Interviewer: What chemical problem does this site on the DNA-binding response regulator MtrA, from Nitrososphaerota, pose for an antibody Fv?

Designer: It mixes exposed hydrophobic side chains with hydroxyls, amides and charges. A binder has to cover the greasy parts while giving any polar group it buries a partner. All structures and outcomes here come from computation, not measurement.

Interviewer: The target sequence is: MTIRKILIIDDESDIAFVFKIILEEKGFVANVYNDPFIALSGYKPCYYALVMIDLRLPGMTGFELYNQLRKIDNITKICFLTSSEQFHKQYRSNEFQDFDPNLFIQKPVEITVLIDKITKIIEM

The starting design is: VH: QVQLQQSGPELVRPGVSVKISCKGSGYDFTDYGMHWVKQSHAESLEWIGVIITGIGLTNYNQKFKDKATMTVDISSSTAYLELARLTSEDSAIYYCARNEPDNSAFIYWGQGTLVTVSS VL: DIVMTQTPKFLLVSAGDKVTITCKASQSINDDLTWYQQKPGQSPKLLIYYASNRHTGVPDRFTGSGYGTDFTFTISTVQAEDLAVYFCQQATYLPMTFGGGTKVEIK

Co-folded model of the target and the binder:
């Protein structure tokens, strides 16, 4: 039986834990890390169906973490979690130009919208 | 059979540097980070930092930022911890350790390297 | 840094006794709390991860529970071979931090 695994990297630990519970109730296995270096220390290519990266993290940005992950895994689907304020500030930067807008999920997000977006990204 | 094999004990004078090795075998060395932990007493463990072996990225506990340098040699599957300007407070057992993909817990530990700094 | 306060520091017990060890975090770490056993002259050995999950091969007498700041580790029926120092560790936030350890001795 293949269980779809999702990695969540988000320094807002209470929110990340709620996402974990929601995803697990929908039949996923979700691993949560609040720190990008801890997440990288156990990261294995082709292990996750999706990696969800918050744009604001301690010690590096979510885009920087994406770049580090792509050095060791160029296949796994990656999406970004952002706040409304981060989205507006970051959208004017060149970094957003390199990514499909559908790979950004703006917090707060309703459960049904979250699951629909995640499912579409995994199936891309 | 994953093994982390560390270099032998070091007896050194204050002020010098020492470099400890940790050779990983039984797994793909670049698939996992390597952590270092200091044990000063039987009941005192401190996390020194992590090196992401495949890409060389490091994160240090701020307490050890000016003391410790972590490096890797991928070709020999060996991680290194260098300790600079040793004092008696650096006398300890130093471990390398590795976690699994699904959690941050350290399943595999090296046997430890005793560093003794005599005055 | 997150301070992990581990109590008690020392237990002297008889074989068959129940051992209870607690760890309190200075702020919430959710459930990323690990328990290790270190027997004399050995490296630490993983017992429990994510507060309550026993690592493969760990006997059923070892259990853990907790969430947030308060965590408990229990040996239901201690055996002579359980003489060791026990540590908790949090890995939710860097730097990873350890409890001060609990030395368990068997009469």
């Amino acid at each position: 039986m293949t269980i779809r695994k999702i990695l969540i990297i988000d320094d807002e630990s209470d929110i990340a834990f709620v996402f974990k519970i929601i995803l697990e109730e929908k039949g996923f296995v979700a691993n949560v890390y609040n720190d990008p270096f801890i997440a990288l220390s156990g990261y294995k290519p082709c292990y996750y169906a999706l990696v969800m990266i918050d744009l604001r993290l301690p010690g590096m940005t979510g885009f920087e973490l994406y770049n580090q992950l792509r050095k060791i895994d160029n296949i796994t689907k990656i999406c970004f979690l952002t706040s409304s304020e981060q989205f507006h500030k970051q959208y004017r930067s060149n970094e957003f130009q390199d990514f499909d807008p559908n790979l950004f999920i703006q917090k707060p997000v309703e459960i049904t919208v979250l699951i629909d977006k995640i499912t579409k990204i995994i199936e891309m | 059979q994953v093994q982390l094999q560390q270099s032998g004990p070091e007896l050194v004078r204050p002020g010098v540097s020492v470099k400890i090795s940790c050779k990983g075998s039984g797994y793909d060395f670049t698939d996992y980070g390597m952590h270092w932990v200091k044990q000063s007493h039987a009941e005192s463990l401190e996390w020194i930092g992590v090196i992401i072996t495949g890409i060389g990225l490091t994160n240090y506990n701020q307490k050890f930022k000016d003391k410790a340098t972590m490096t890797v040699d991928i070709s020999s599957s060996t991680a290194y911890l260098e300790l600079a300007r040793l004092t008696s407070e650096d006398s300890a057992i130093y471990y390398c350790a590795r976690n699994e993909p699904d959690n941050s817990a350290f399943i595999y530990w090296g046997q430890g390297t005793l560093v003794t700094v005599s005055s | 840094d997150i301070v992990m306060t581990q109590t008690p520091k020392f237990l002297l017990v008889s074989a068959g006794d129940k051992v209870t060890i607690t760890c309190k975090a200075s702020q919430s770490i959710n459930d990323d709390l690990t328990w290790y056993q270190q027997k004399p002259g050995q490296s630490p050995k993983l017992l429990i991860y994510y507060a309550s999950n026993r690592h493969t091969g760990v006997p059923d007498r070892f259990t853990g529970s907790g969430y947030g700041t308060d965590f408990t580790f229990t040996i239901s029926t201690v055996q002579a071979e359980d003489l060791a120092v026990y540590f908790c560790q949090q890995a939710t936030y860097l730097p990873m931090t350890f409890g001060g350890g609990t030395k368990v001795e068997i009469k």

Numbering runs sequentially along each chain. How does the antibody sit?

Designer: Heavy-chain CDR-H2 lies against target helix residues F37, L40, S41, Q68 and K71, while heavy-chain G33, H35 and N99 hydrogen-bond to S41. CDR-H3 reaches target N31, Y33 and the loop carrying Y47. Light-chain CDR-L3 meets target S13, N34, D35 and I38.

Interviewer: What happens with heavy-chain N99->D and light-chain N30->D/A91->L?

Designer: The variant scores far below the start, with no reliable pose to inspect. Both asparagines originally make hydrogen bonds, heavy-chain N99 to target S41 and light-chain N30 to the S13 backbone. Aspartate cannot donate as an amide does, and leucine adds bulk near target I38, but any of these mutations could be responsible.

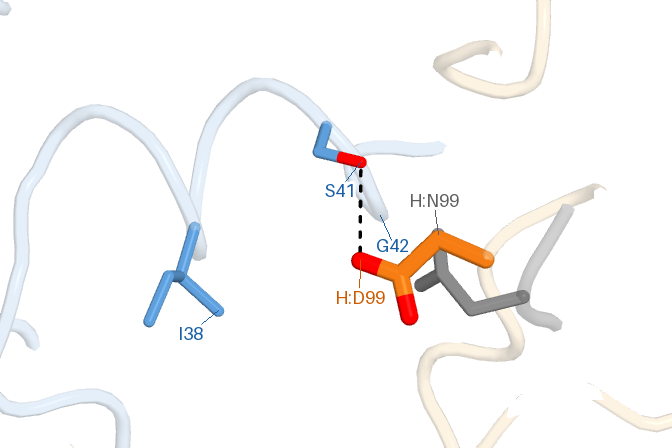
Heavy-chain N99->D near target I38, S41 and G42, with the old side chain gray, the new one orange and target residues blue. The close-ups each come from a single predicted structure, whose polar contacts are dashed; some don't hold up in repeat predictions, and the text doesn't count them.

Interviewer: And heavy-chain I52->H with light-chain N30->S/T92->Q?

Designer: Predicted affinity is lower. Heavy-chain H52 hydrogen-bonds to the target L40 backbone and reaches I72, but gives up packing on S41. Light-chain Q92 adds a bond to target N34, while light-chain positions 30 and 93 lose theirs to S13. The new bonds apparently don't repay the losses.

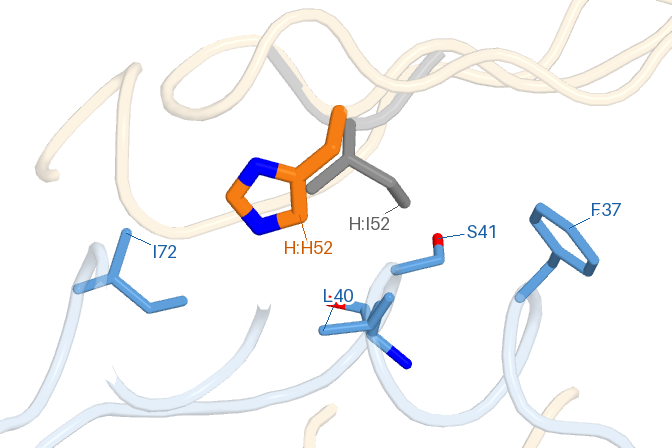
Heavy-chain I52->H beside target F37, L40, S41 and I72.

Interviewer: How about heavy-chain P101->F with light-chain Y50->F/L94->F?

Designer: That is predicted to destabilize the complex severely, leaving the pose uncertain. Heavy-chain P101 normally rests against target K44 and Y47, and light-chain L94 against D35 and I38; light-chain Y50 only grazes V32. Large rings may crowd the packed positions.

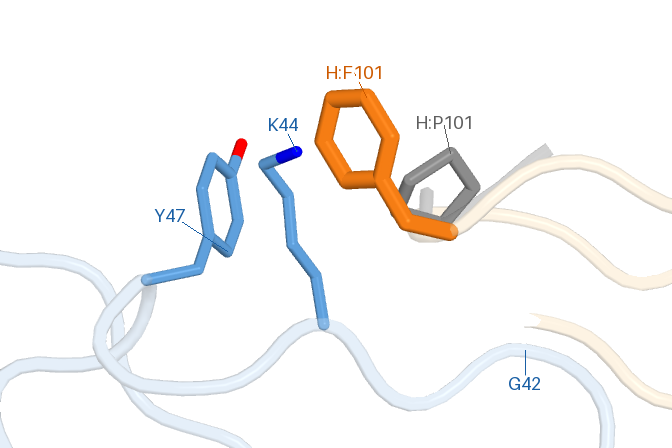
Heavy-chain P101->F near target G42, K44 and Y47.

Interviewer: Heavy-chain L57->M with light-chain Y50->I?

Designer: The score is essentially unchanged, so the start remains the current lead. Methionine keeps leucine's contacts with target F37 and Q68 and extends to M60. Light-chain position 50 loses its faint touch on V32, which seems dispensable.

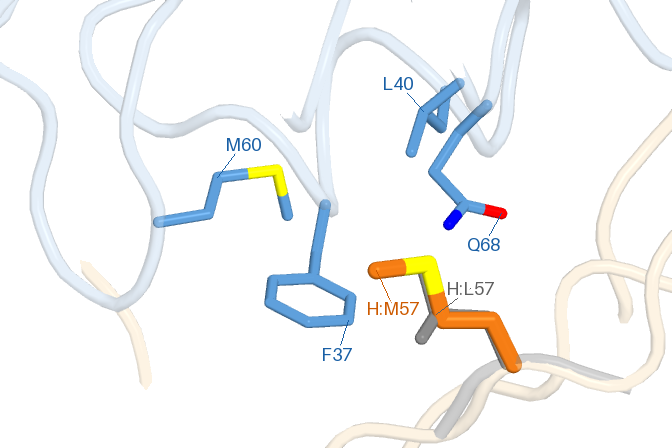
Heavy-chain L57->M among target F37, L40, M60 and Q68.

Interviewer: What about heavy-chain I52->E/L57->Q?

Designer: It is far inferior by the score, and no dependable pose emerges. These CDR-H2 residues ordinarily cover target F37, L40, S41 and Q68. A charge and an amide would be costly to strip of water against that partly greasy surface, which may explain the result.

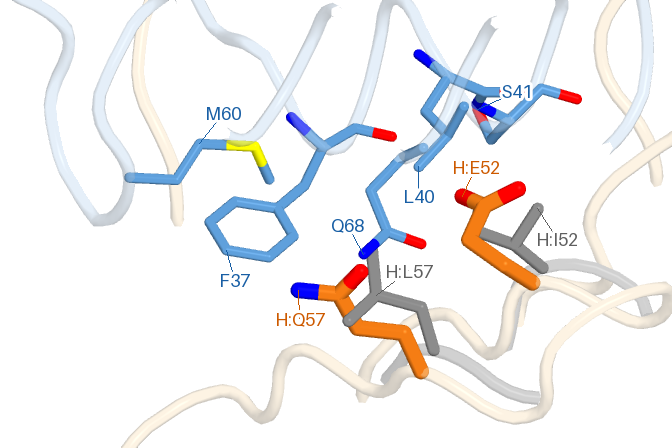
Heavy-chain I52->E/L57->Q facing target F37, L40, S41, M60 and Q68.

Interviewer: And heavy-chain D31->G/I52->L?

Designer: The pair is predicted to diminish binding. Heavy-chain position 31 only brushes the target either way. Leucine keeps target L40 and S41 and adds F37, but neighboring heavy-chain I55 loses K71. Isoleucine's branching may fit better, though glycine could also loosen CDR-H1.

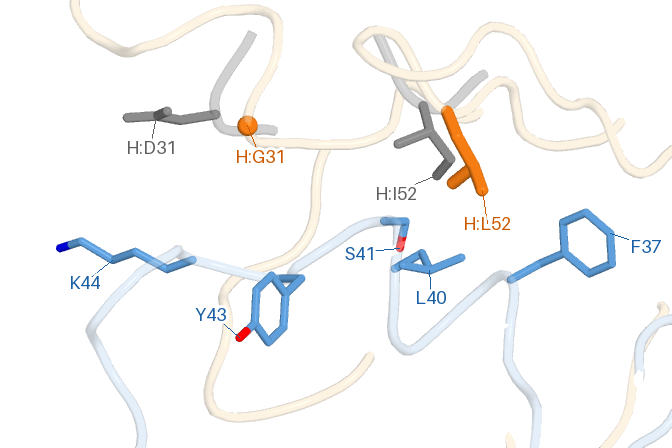
Heavy-chain D31->G/I52->L with target F37, L40, S41, Y43 and K44.

Interviewer: Heavy-chain L57->P/T58->R?

Designer: This scores below the current lead. Proline still meets target F37 and Q68, and arginine, like threonine, hardly reaches F37. The contacts don't explain the drop.

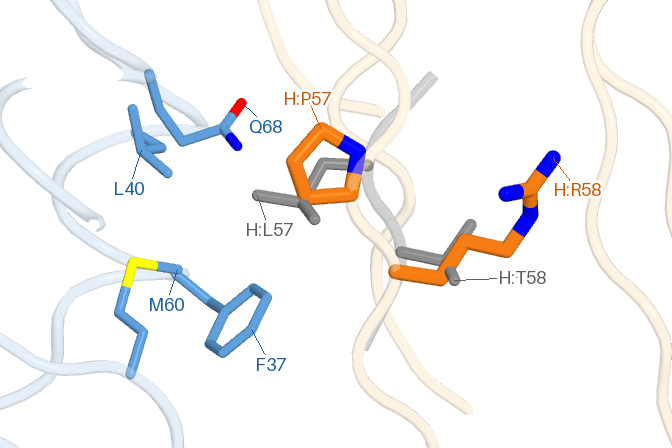
Heavy-chain L57->P/T58->R near target F37, L40, M60 and Q68.

Interviewer: What does heavy-chain N59->S with light-chain L94->I do?

Designer: Predicted affinity holds about level, and neither mutation is kept. Serine sits against target F37 as asparagine does. Isoleucine retains D35 and I38 and also touches F37, with no evident net benefit.

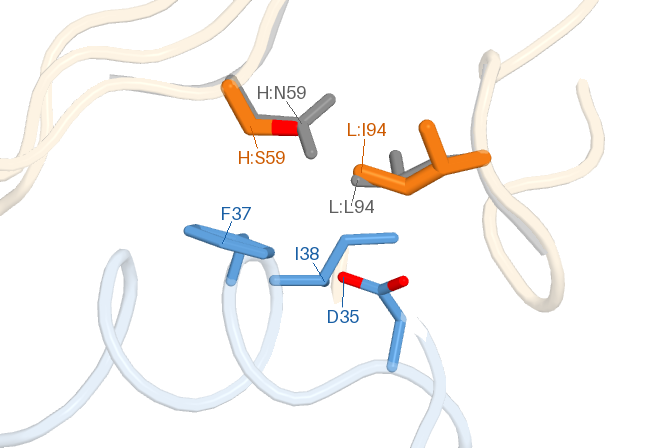
Heavy-chain N59->S and light-chain L94->I around target D35, F37 and I38.

Interviewer: And light-chain D32->Y/T92->K?

Designer: That scores above the start and becomes the current lead. Light-chain D32 has no stable contact, whereas tyrosine is long enough to hydrogen-bond to the backbone of target V32. Light-chain K92 stays against target N34 and bonds to S13, which light-chain Y93 releases. Elsewhere, heavy-chain D102 gains a salt bridge to target K5, and light-chain Y67 leaves F17. Longer reach plausibly helps at either mutated position.

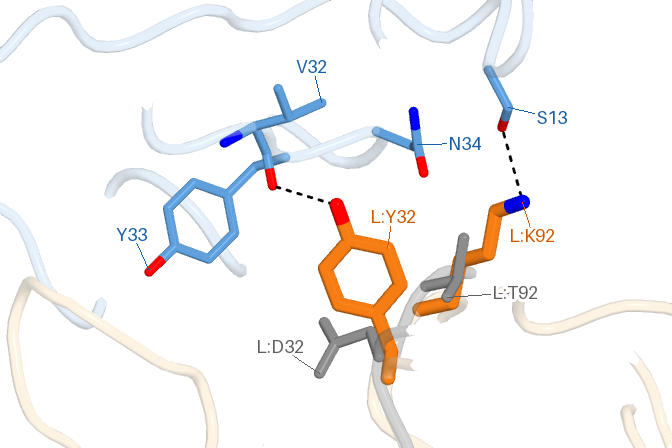
Light-chain D32->Y/T92->K beside target S13, V32, Y33 and N34.

Interviewer: How does heavy-chain Y32->F/P101->V with light-chain A91->N fare?

Designer: It is predicted to boost binding, so all three mutations carry forward. In the preceding lead, heavy-chain P101 packs against target G42 and Y47, with backbone bonds to N31, Y33 and Y48. Valine drops those bonds and lies against K44 and Y47. Heavy-chain D102 loses the K5 salt bridge but gains a bond to Y48 and packing on N31, and heavy-chain N99 settles against S41. The other mutated positions barely meet the target. A resettled CDR-H3 may be the cause, but no mutation is isolated.

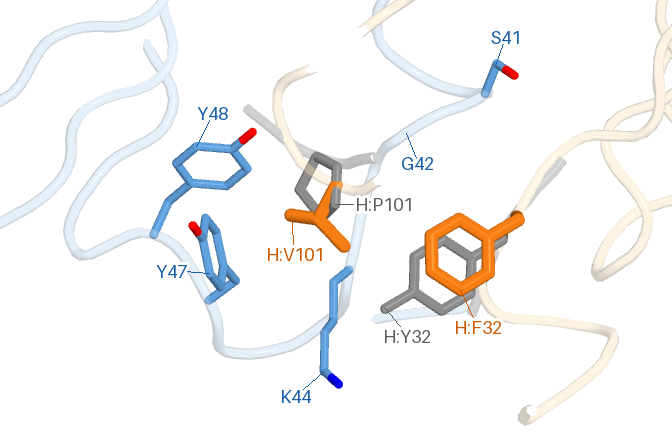
Heavy-chain Y32->F/P101->V with target S41, G42, K44, Y47 and Y48.

Interviewer: Heavy-chain D31->G/I55->V?

Designer: It roughly ties with the current lead, which stays. The shorter valine keeps target K71 but loses Q68, and heavy-chain position 31 remains peripheral. Since glycine seems tolerable here, I52->L is the likelier suspect in their earlier pairing, although the background differs.

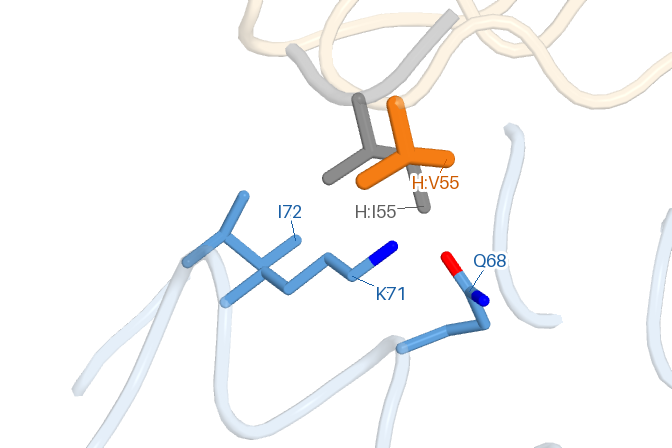
Heavy-chain I55->V near target Q68, K71 and I72.

Interviewer: What about light-chain Y93->R/L94->V?

Designer: This variant is superior by the score and takes over as the current lead. Light-chain Y93 only skims target N34 and I38, while arginine reaches the D11 backbone with a hydrogen bond. Valine preserves packing on target D35, F37 and I38 and adds a bond between its own backbone and D35, perhaps because a smaller side chain lets the loop approach. Heavy-chain D102 gives up packing on Y47, and heavy-chain N103 its bond to Y33.

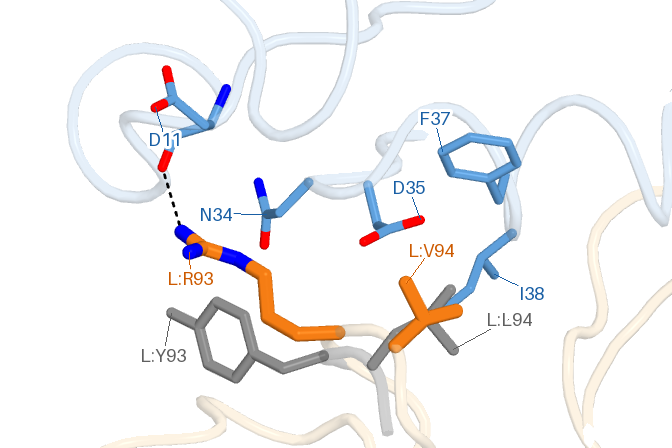
Light-chain Y93->R/L94->V with target D11, N34, D35, F37 and I38.

Interviewer: And the reversions heavy-chain F32->Y and light-chain V94->L?

Designer: Predicted affinity is lower. Leucine packs on the same residues, but the backbone bond to target D35 disappears, and regaining those CDR-H3 contacts doesn't compensate. Heavy-chain position 32 grazes target S41 with either ring, so I suspect the leucine, without proof.

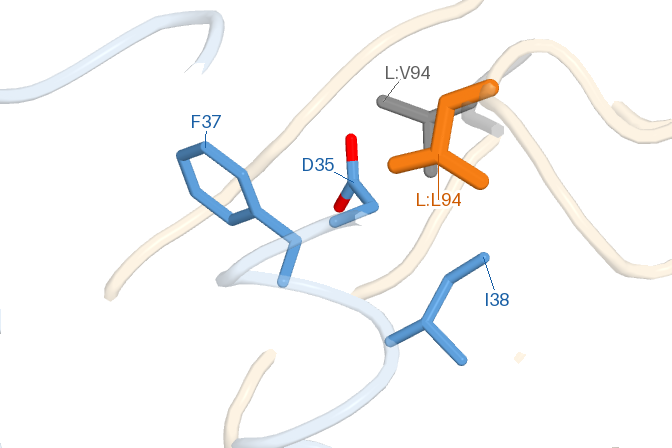
Light-chain V94->L against target D35, F37 and I38.

Interviewer: Heavy-chain D102->G with light-chain R93->Y/V94->L?

Designer: Together they are predicted to destabilize the complex. Glycine keeps the backbone bond to target Y33 but forfeits aspartate's bonds to N31, Y47 and Y48. The light-chain reversions remove the bonds to D11 and D35, and light-chain N30 loses S13. With so much gone, aspartate's share is unclear.

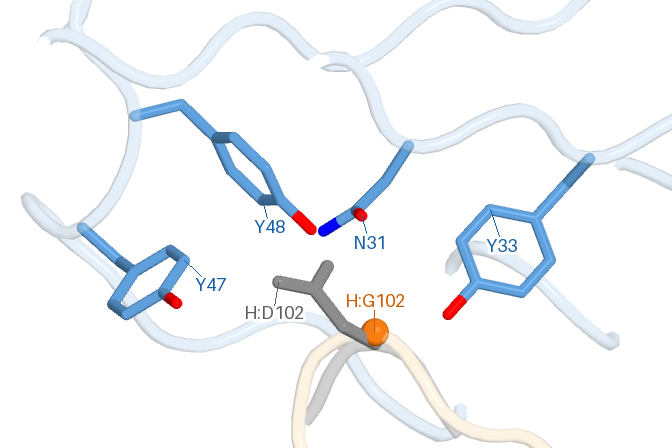
Heavy-chain D102->G near target N31, Y33, Y47 and Y48.

Interviewer: What of heavy-chain L57->F with light-chain Y32->D/R93->T?

Designer: It scores below the current lead. Phenylalanine covers more, adding target L40 and M60 to F37 and Q68. But the shorter light-chain residues lose their bonds to the target backbone at V32 and D11, which probably outweighs any packing gain.

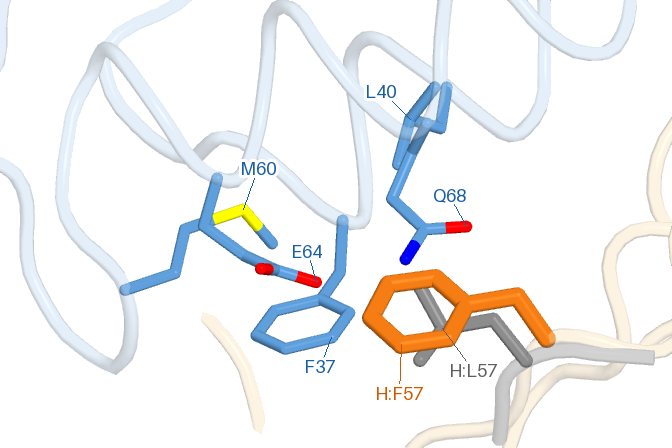
Heavy-chain L57->F among target F37, L40, M60, E64 and Q68.

Interviewer: And heavy-chain M34->I/N99->E?

Designer: The score hardly moves, so the current lead stands. Heavy-chain position 34 makes no lasting contact either way. Glutamate keeps the bond to target S41 and adds one to the G42 backbone, while heavy-chain D102 loses Y48. An acid can evidently fit at heavy-chain position 99, so charge alone is a doubtful explanation for the earlier N99->D variant.

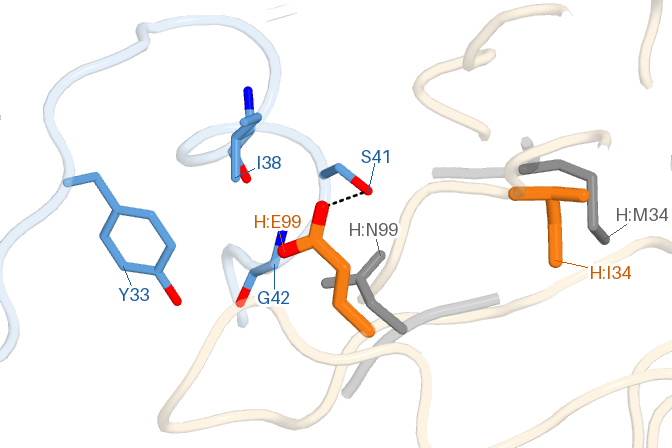
Heavy-chain M34->I/N99->E near target Y33, I38, S41 and G42.

Interviewer: Which design is best overall?

Designer: The one carrying heavy-chain Y32->F/P101->V and light-chain D32->Y/A91->N/T92->K/Y93->R/L94->V. It scores far above the start, with a confidently predicted interface.

Its sequence is: VH: QVQLQQSGPELVRPGVSVKISCKGSGYDFTDFGMHWVKQSHAESLEWIGVIITGIGLTNYNQKFKDKATMTVDISSSTAYLELARLTSEDSAIYYCARNEVDNSAFIYWGQGTLVTVSS VL: DIVMTQTPKFLLVSAGDKVTITCKASQSINDYLTWYQQKPGQSPKLLIYYASNRHTGVPDRFTGSGYGTDFTFTISTVQAEDLAVYFCQQNKRVPMTFGGGTKVEIK

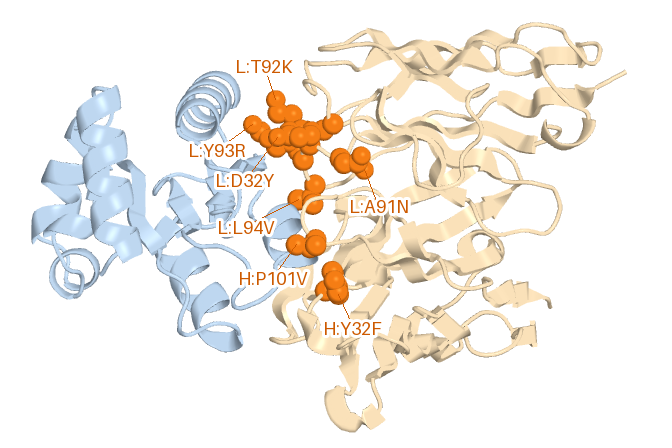
The whole final complex, with the target pale blue, the binder pale orange and side chains that differ from the start as orange spheres.

Interviewer: So what does this target want from a binder?

Designer: The predictions favor hydrophobic cover over the target's helical patch: isoleucine at heavy-chain 52, leucine or methionine at 57, and isoleucine or valine at 55. Target S41 stays hydrogen-bonded to heavy-chain G33, H35 and N99, where glutamate also appears acceptable. In CDR-H3, they favor compact V101 against target K44 and Y47, beside D102 bonding to N31, Y47 and Y48.

On the light chain, they favor long hydrogen-bond donors, with Y32, K92 and R93 reaching target V32, S13 and D11, and a small branched V94 against D35, F37 and I38.

They disfavor variants that make heavy-chain 52 and 57 polar, put large rings at heavy-chain 101 and light-chain 94, or shorten the side chains that bond to the target. Because mutations come in groups, these preferences are inferences, and extra contacts alone don't ensure higher predicted affinity.